Designing a minibinder against eukaryotic translation initiation factor 5

The target was a segment of eukaryotic translation initiation factor 5 (eIF5), a protein involved in start codon recognition. Its binding site was a mostly helical surface bordered by loops, with a mix of aromatic, aliphatic and charged side chains. All structures and binding effects described here were predicted by a model, not measured in experiments.

Target sequence: MSVNVNRSVSDQFYRYKMPRLIAKVEGKGNGIKTVIVNMVDVAKALNRPPTYPTKFFGCELGAQTQFDTKNDRYIVNGSHEANKLQDMLDGFIKKFVLGY

Starting binder, 89 residues: SFEALLRANARALPLIAFKIRDEYLRWKARGGRGDDEAIRAISDEDIAVLEELIDIFAAARRDPSAYDRLSPAQRRMILKMLAYARRRQ

The two are predicted to dock like this:
């Protein structure tokens, strides 16, 4: 087990206490969308508006995004796996939020 | 050419946009205090154009012709973004 790699990553994220992304695929056919159901909590941990990481995903994936802020729904068009979105967000946090 | 500039910076431009927006948000949250002259040069109008550009950069990932319809203000903002990134190095 590589303790140095895991500990270094843990130390960086420990200060934020960010929950893991929870993504739910909705719809059928050409209307398939991915809803990030806990984006408000994730964004709160980042001290950023929830639209900010959602638009980041749109840019990285080349996908349109939708915001229903009244119902706290943050949507990325297409089918996207939660672990892939999490990896993208971790890279963003490392580079831009933590100031590396 | 401007088109060549876009191609050379296609992957960097969205990241620069998010960097500027993040630094502007933090600067405004501090009441506009601080000694960062580069962020002080960014206006509310510039941020509005930058928000439009974020949507265009996302569309360009699917279809590069999204760049064909940039307004003069959007072109100027792209140049300002690249200058901002250069000053931060």

The binder met the target with two helices. On helix 1, P14, F18 and R21 lay against a patch formed by target Y52, K55, F56 and C59, while D22 paired with target R48. Helix 3 ran from target K55 to the loop around G62. Each variant was compared with its parent, the best design up to that point.

The first variant combined L15W, D22L and R62H. Binder L15 had grazed target E60, K95 and F96, D22 had formed a salt bridge with target R48, and R62 had hydrogen-bonded to the backbone of target G62. The combination was computed to be unfavorable, and no reliable pose emerged. Added bulk or lost polar contacts may have been responsible.

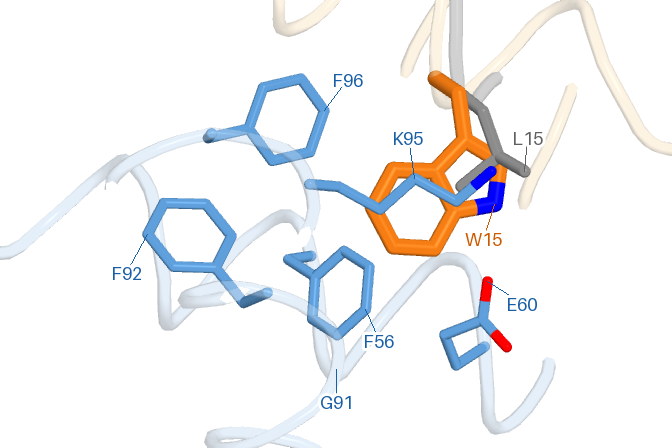
L15W near target E60, K95 and F96, with the old side chain in gray, the new one in orange and target residues in blue. In every panel, a dashed line is a polar contact in that particular model; the description keeps to bonds found in a majority of the models.

I54Q replaced a helix 3 isoleucine that rested against target K55. Predicted affinity fell, and the binding pose became uncertain. Lysine has a long hydrocarbon stem beneath its charge, which probably suited isoleucine better than a polar amide.

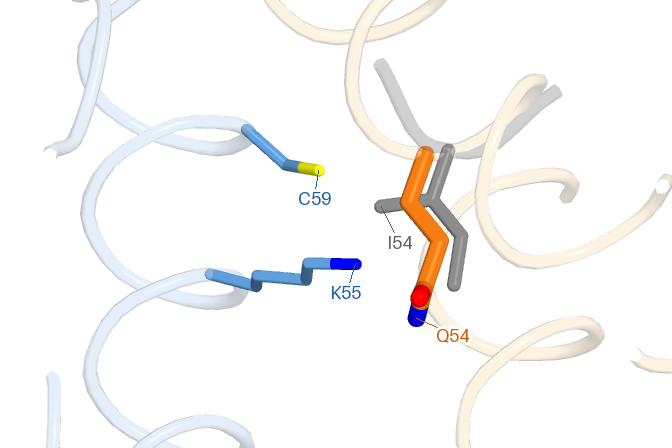
I54Q beside target K55 and C59.

K19W, R26Q and A58N came together. Binder K19 had brushed target F96, R26 had sat near the like charge of target R48, and A58 had packed against target C59. This variant was a poorer predicted binder, with no dependable pose. Asparagine may have been too large for position 58, though its effect was not isolated.

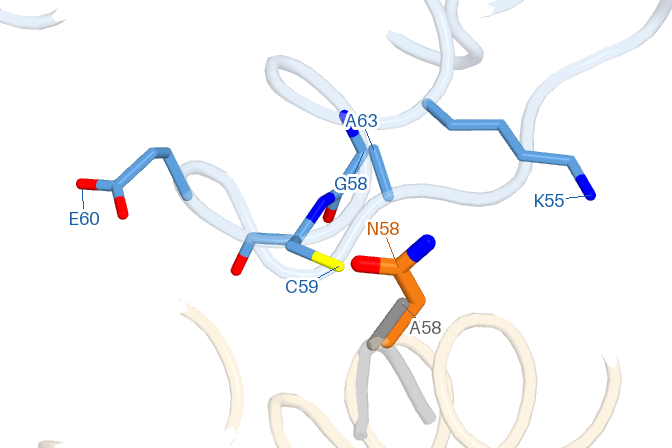
A58N, laid onto the parent's pose, near target K55, C59 and E60.

R21V put a short, branched side chain in place of the binder arginine lying on target Y52. Predicted binding was essentially unchanged, and the parent was retained. Valine still touched the tyrosine, suggesting that this contact did not require arginine.

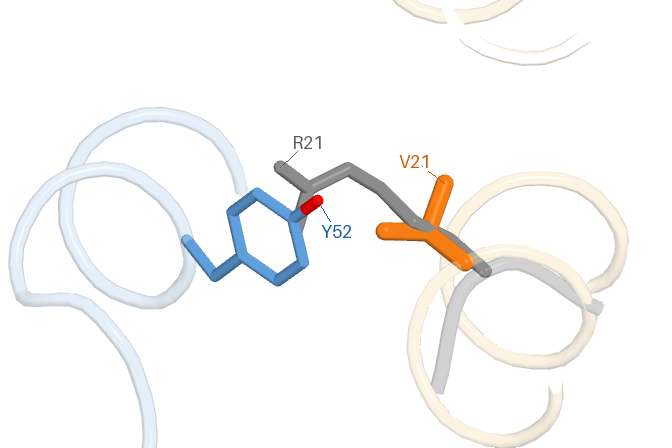
R21V next to target Y52.

A58H, R61I and R62T altered the end of helix 3. Binder A58 had touched target C59, while the two arginines had hydrogen-bonded to the target backbone, R61 at C59 and E60 and R62 at G62. The mutations were predicted to weaken binding, and the binder could not be placed with confidence. Losing those bonds was a plausible cause, as was crowding by histidine.

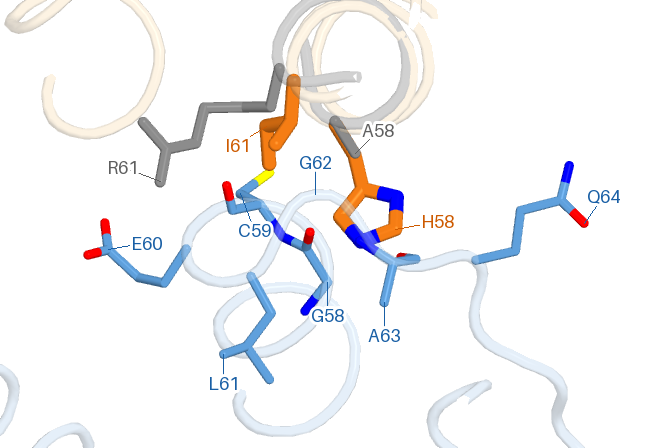
R61I and A58H, overlaid on the parent's pose, with target C59, E60 and G62.

L25K changed a binder residue with no consistent target contact, and E51R reversed the charge of one that paired with target K55. Together they were expected to hurt binding. The pose was unresolved, but extra positive charge may have been unwelcome on a surface carrying target R48 and K55.

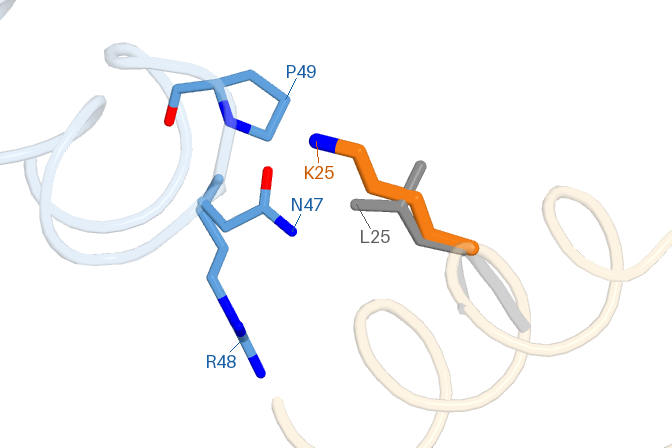
L25K, placed in the parent's pose, near target N47, R48 and P49.

P14M, F18E and R21V ran along helix 1. Binder P14 had contacted target C59, F18 had covered target K55, F56 and C59, and R21 had leaned on target Y52. Predicted affinity fell, with no convincing pose. Since R21V alone had been neutral, suspicion rested on the other two, especially the charge placed against a largely nonpolar patch.

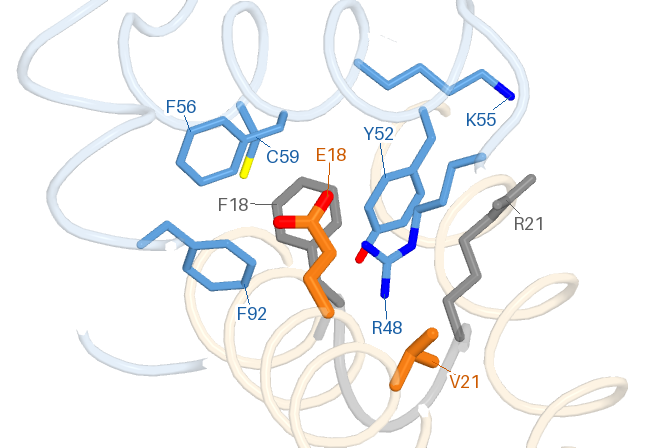
F18E and R21V with target Y52, K55, F56 and C59.

F18V and R61I shortened both the binder ring on that patch and the arginine bonded to the backbone of target C59 and E60. The pair was computed to be unfavorable and left the complex poorly defined. Reduced packing, missing hydrogen bonds or both could have explained it.

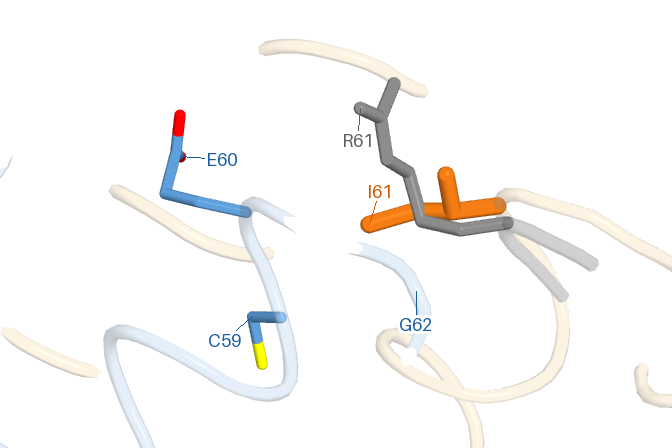
R61I, superimposed on the parent's pose, beside target C59, E60 and G62.

R21L exchanged the binder arginine on target Y52 for leucine. Predicted affinity rose sharply, and this variant became the parent. Leucine kept the contact, binder E51 gained a hydrogen bond to the same tyrosine, and binder F18 traded target C59 for F92. Removing a positive charge near target R48 may have helped, with leucine providing packing that the shorter valine could not.

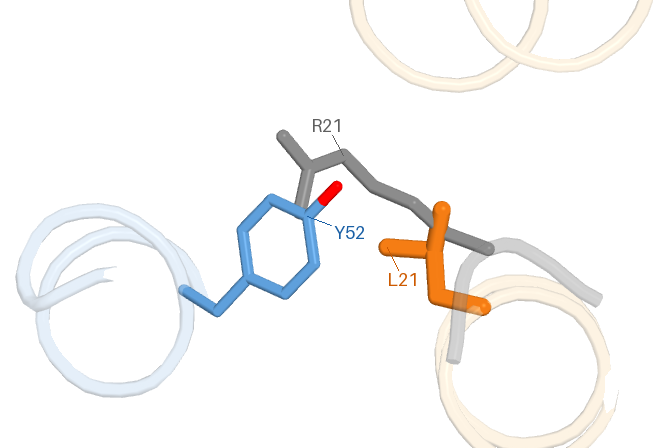
R21L against target Y52.

E23R and L25H followed. Binder E23 had no persistent partner on the target, while L25 now touched target Y52. The pair was expected to help binding, and both mutations were carried forward. H25 reached target P49 as well as Y52, whereas R23 made no steady contact. Binder F18 moved back from target F92 to C59, L15 left target F96, and E51 lost its bond to target Y52. These mixed changes offered no clear explanation.

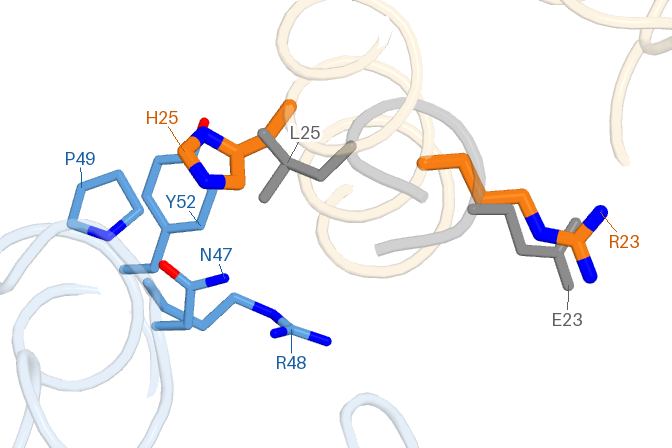
L25H and E23R with target R48, P49 and Y52.

L21F enlarged the binder residue on target Y52, and R61K swapped the arginine at the backbone of target C59 and E60 for lysine. The result was a far poorer predicted binder. F21 still met Y52, but K61 kept only the hydrogen bond to E60, and binder H25 lost target P49. Lysine may have been unable to span the backbone as arginine's broad guanidinium group had, although the new ring could also have contributed.

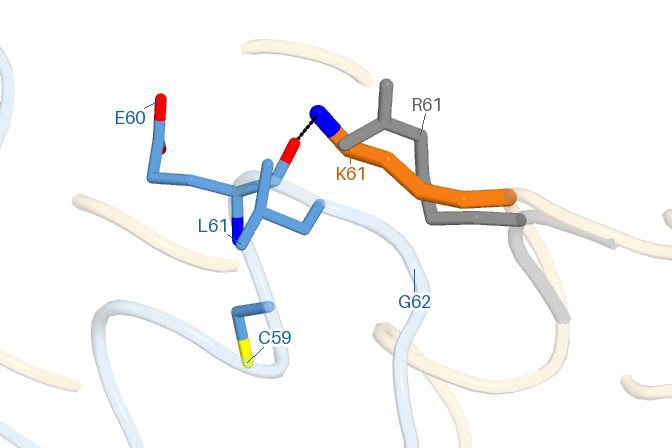
R61K alongside target C59, E60, L61 and G62.

F18L removed the binder ring that lay across target K55, F56, C59 and F96. It was predicted to weaken binding. Leucine held on to the others but no longer reached K55, suggesting that the breadth of phenylalanine mattered along with its hydrophobicity.

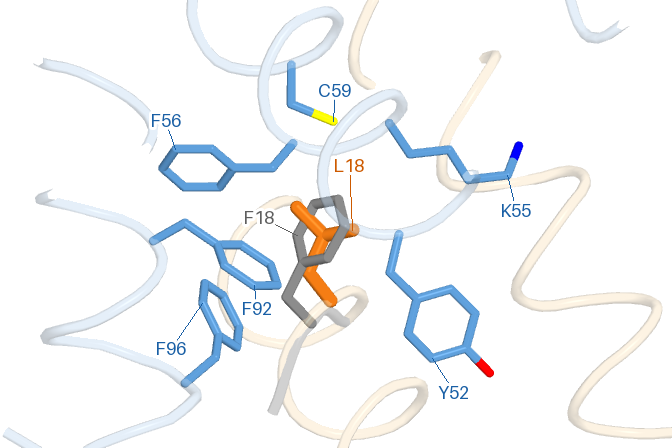
F18L among target K55, F56, C59 and F96.

L21E, D22L and R30L rearranged the charges on helix 1. Binder L21 had rested on target Y52, D22 had paired with target R48, and R30 had lacked a regular contact. The set was computed to be favorable and became the parent. In a shifted pose, E21 took over the salt bridge while still touching Y52, L22 packed against target L46 and R48, and L30 met target V9. Binder F18 gained contact with Y52 as H25 lost it. The acid and the leucine may have fitted better in exchanged places. D22L had also appeared in the first variant, but without a new acid to inherit the salt bridge.

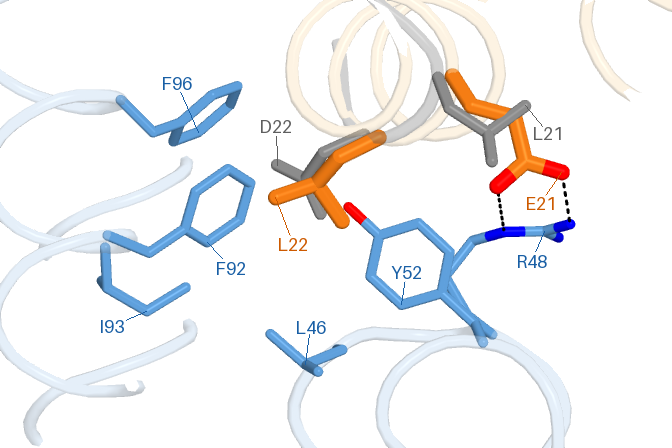
D22L and L21E near target L46, R48 and Y52, with the old binder laid onto the new pose.

H25Y, A58G and Q89W were spread across the binder. H25 now lay on target R48, A58 only skimmed target C59, and the terminal Q89 had no stable contact. The mutations were predicted to strengthen binding, and all three were kept. Y25 and G58 had the same partners as before, while W89 settled against target F96. That added aromatic packing was a plausible reason, though it was not tested alone.

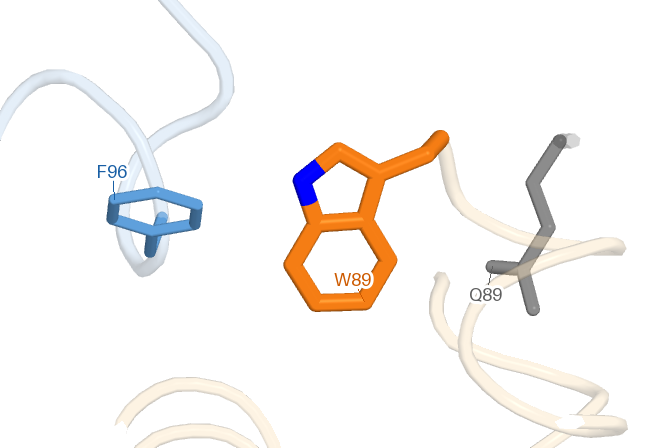
Q89W beside target F96, with the old binder overlaid on the new pose.

E21F, I54W and R61T changed three contacting residues. Binder E21 had engaged target R48 and Y52, I54 had lain against target K55, and R61 had bonded to the backbone of target C59 and E60. Predicted affinity fell steeply, and no trustworthy pose remained. The variant probably gave up a salt bridge and hydrogen bonds while adding rings that were hard to accommodate.

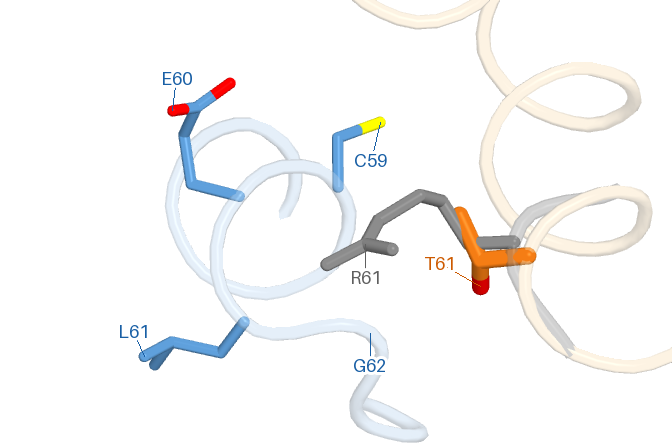
R61T, laid onto the parent's pose, with target C59, E60 and G62.

Y25R replaced the binder tyrosine on target R48, and R61K again altered the residue bonded to target C59 and E60. This pair was expected to hurt binding greatly. R25 touched target F13 and R48, bringing two positive charges close, and binder R23 lost a hydrogen bond it had acquired to the backbone of target V97. K61 bonded to C59 but not E60. Repulsion and an incomplete hold on the backbone may both have counted.

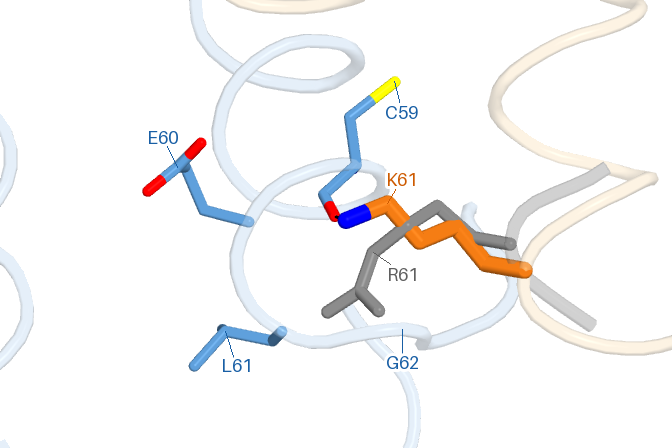
R61K near target C59, E60, L61 and G62.

R61L changed only the binder arginine that bonded to target C59 and E60 and lay against G62. It was computed to be strongly unfavorable. Leucine touched C59 but made neither hydrogen bond, and new contacts elsewhere, including a salt bridge from binder E51 to target R48, did not compensate. This supported the inference that arginine's backbone bonds were central to the interface.

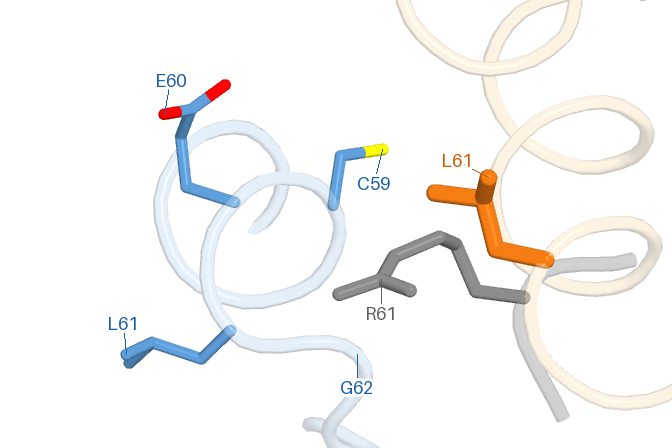
R61L facing target C59, E60, L61 and G62.

The best design overall was the parent formed by adding H25Y, A58G and Q89W. Relative to the start it carried R21E, D22L, E23R, L25Y, R30L, A58G and Q89W, and it was a far better predicted binder, with a confidently modelled interface.

Final binder: SFEALLRANARALPLIAFKIELRYYRWKALGGRGDDEAIRAISDEDIAVLEELIDIFGAARRDPSAYDRLSPAQRRMILKMLAYARRRW

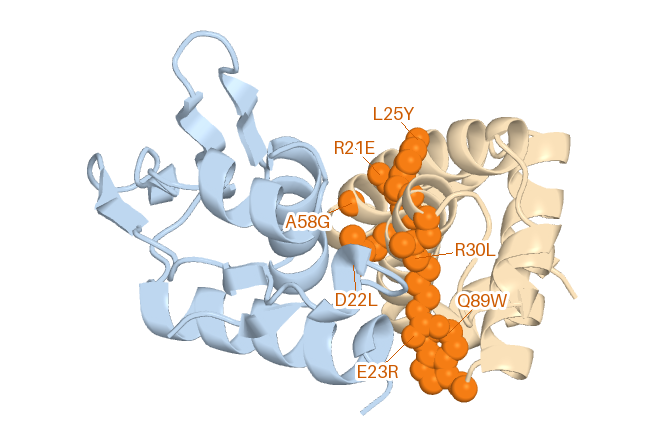
The final complex, with the target in pale blue, the binder in pale orange and side chains that differ from the start as orange spheres.

Against this target, the predictions favored arginine at binder position 61, bonding to the backbone of target C59 and E60. They also favored phenylalanine at 18, spread over the patch around target F56, and isoleucine at 54 against target K55, with binder D55 supplying a neighboring salt bridge. Position 21 did best with a medium-length side chain on target Y52: leucine, or a glutamate paired with target R48 when leucines occupied 22 and 30. Tyrosine at 25 on target R48 and tryptophan at 89 on target F96 were favored too, though only as part of a group.

The clearest things to avoid were replacing binder R61, shrinking F18 and making position 54 polar, each of which lowered predicted affinity on its own. Combined mutations also argued, less firmly, against positive charges at binder positions 25 and 51, which faced target R48 and K55.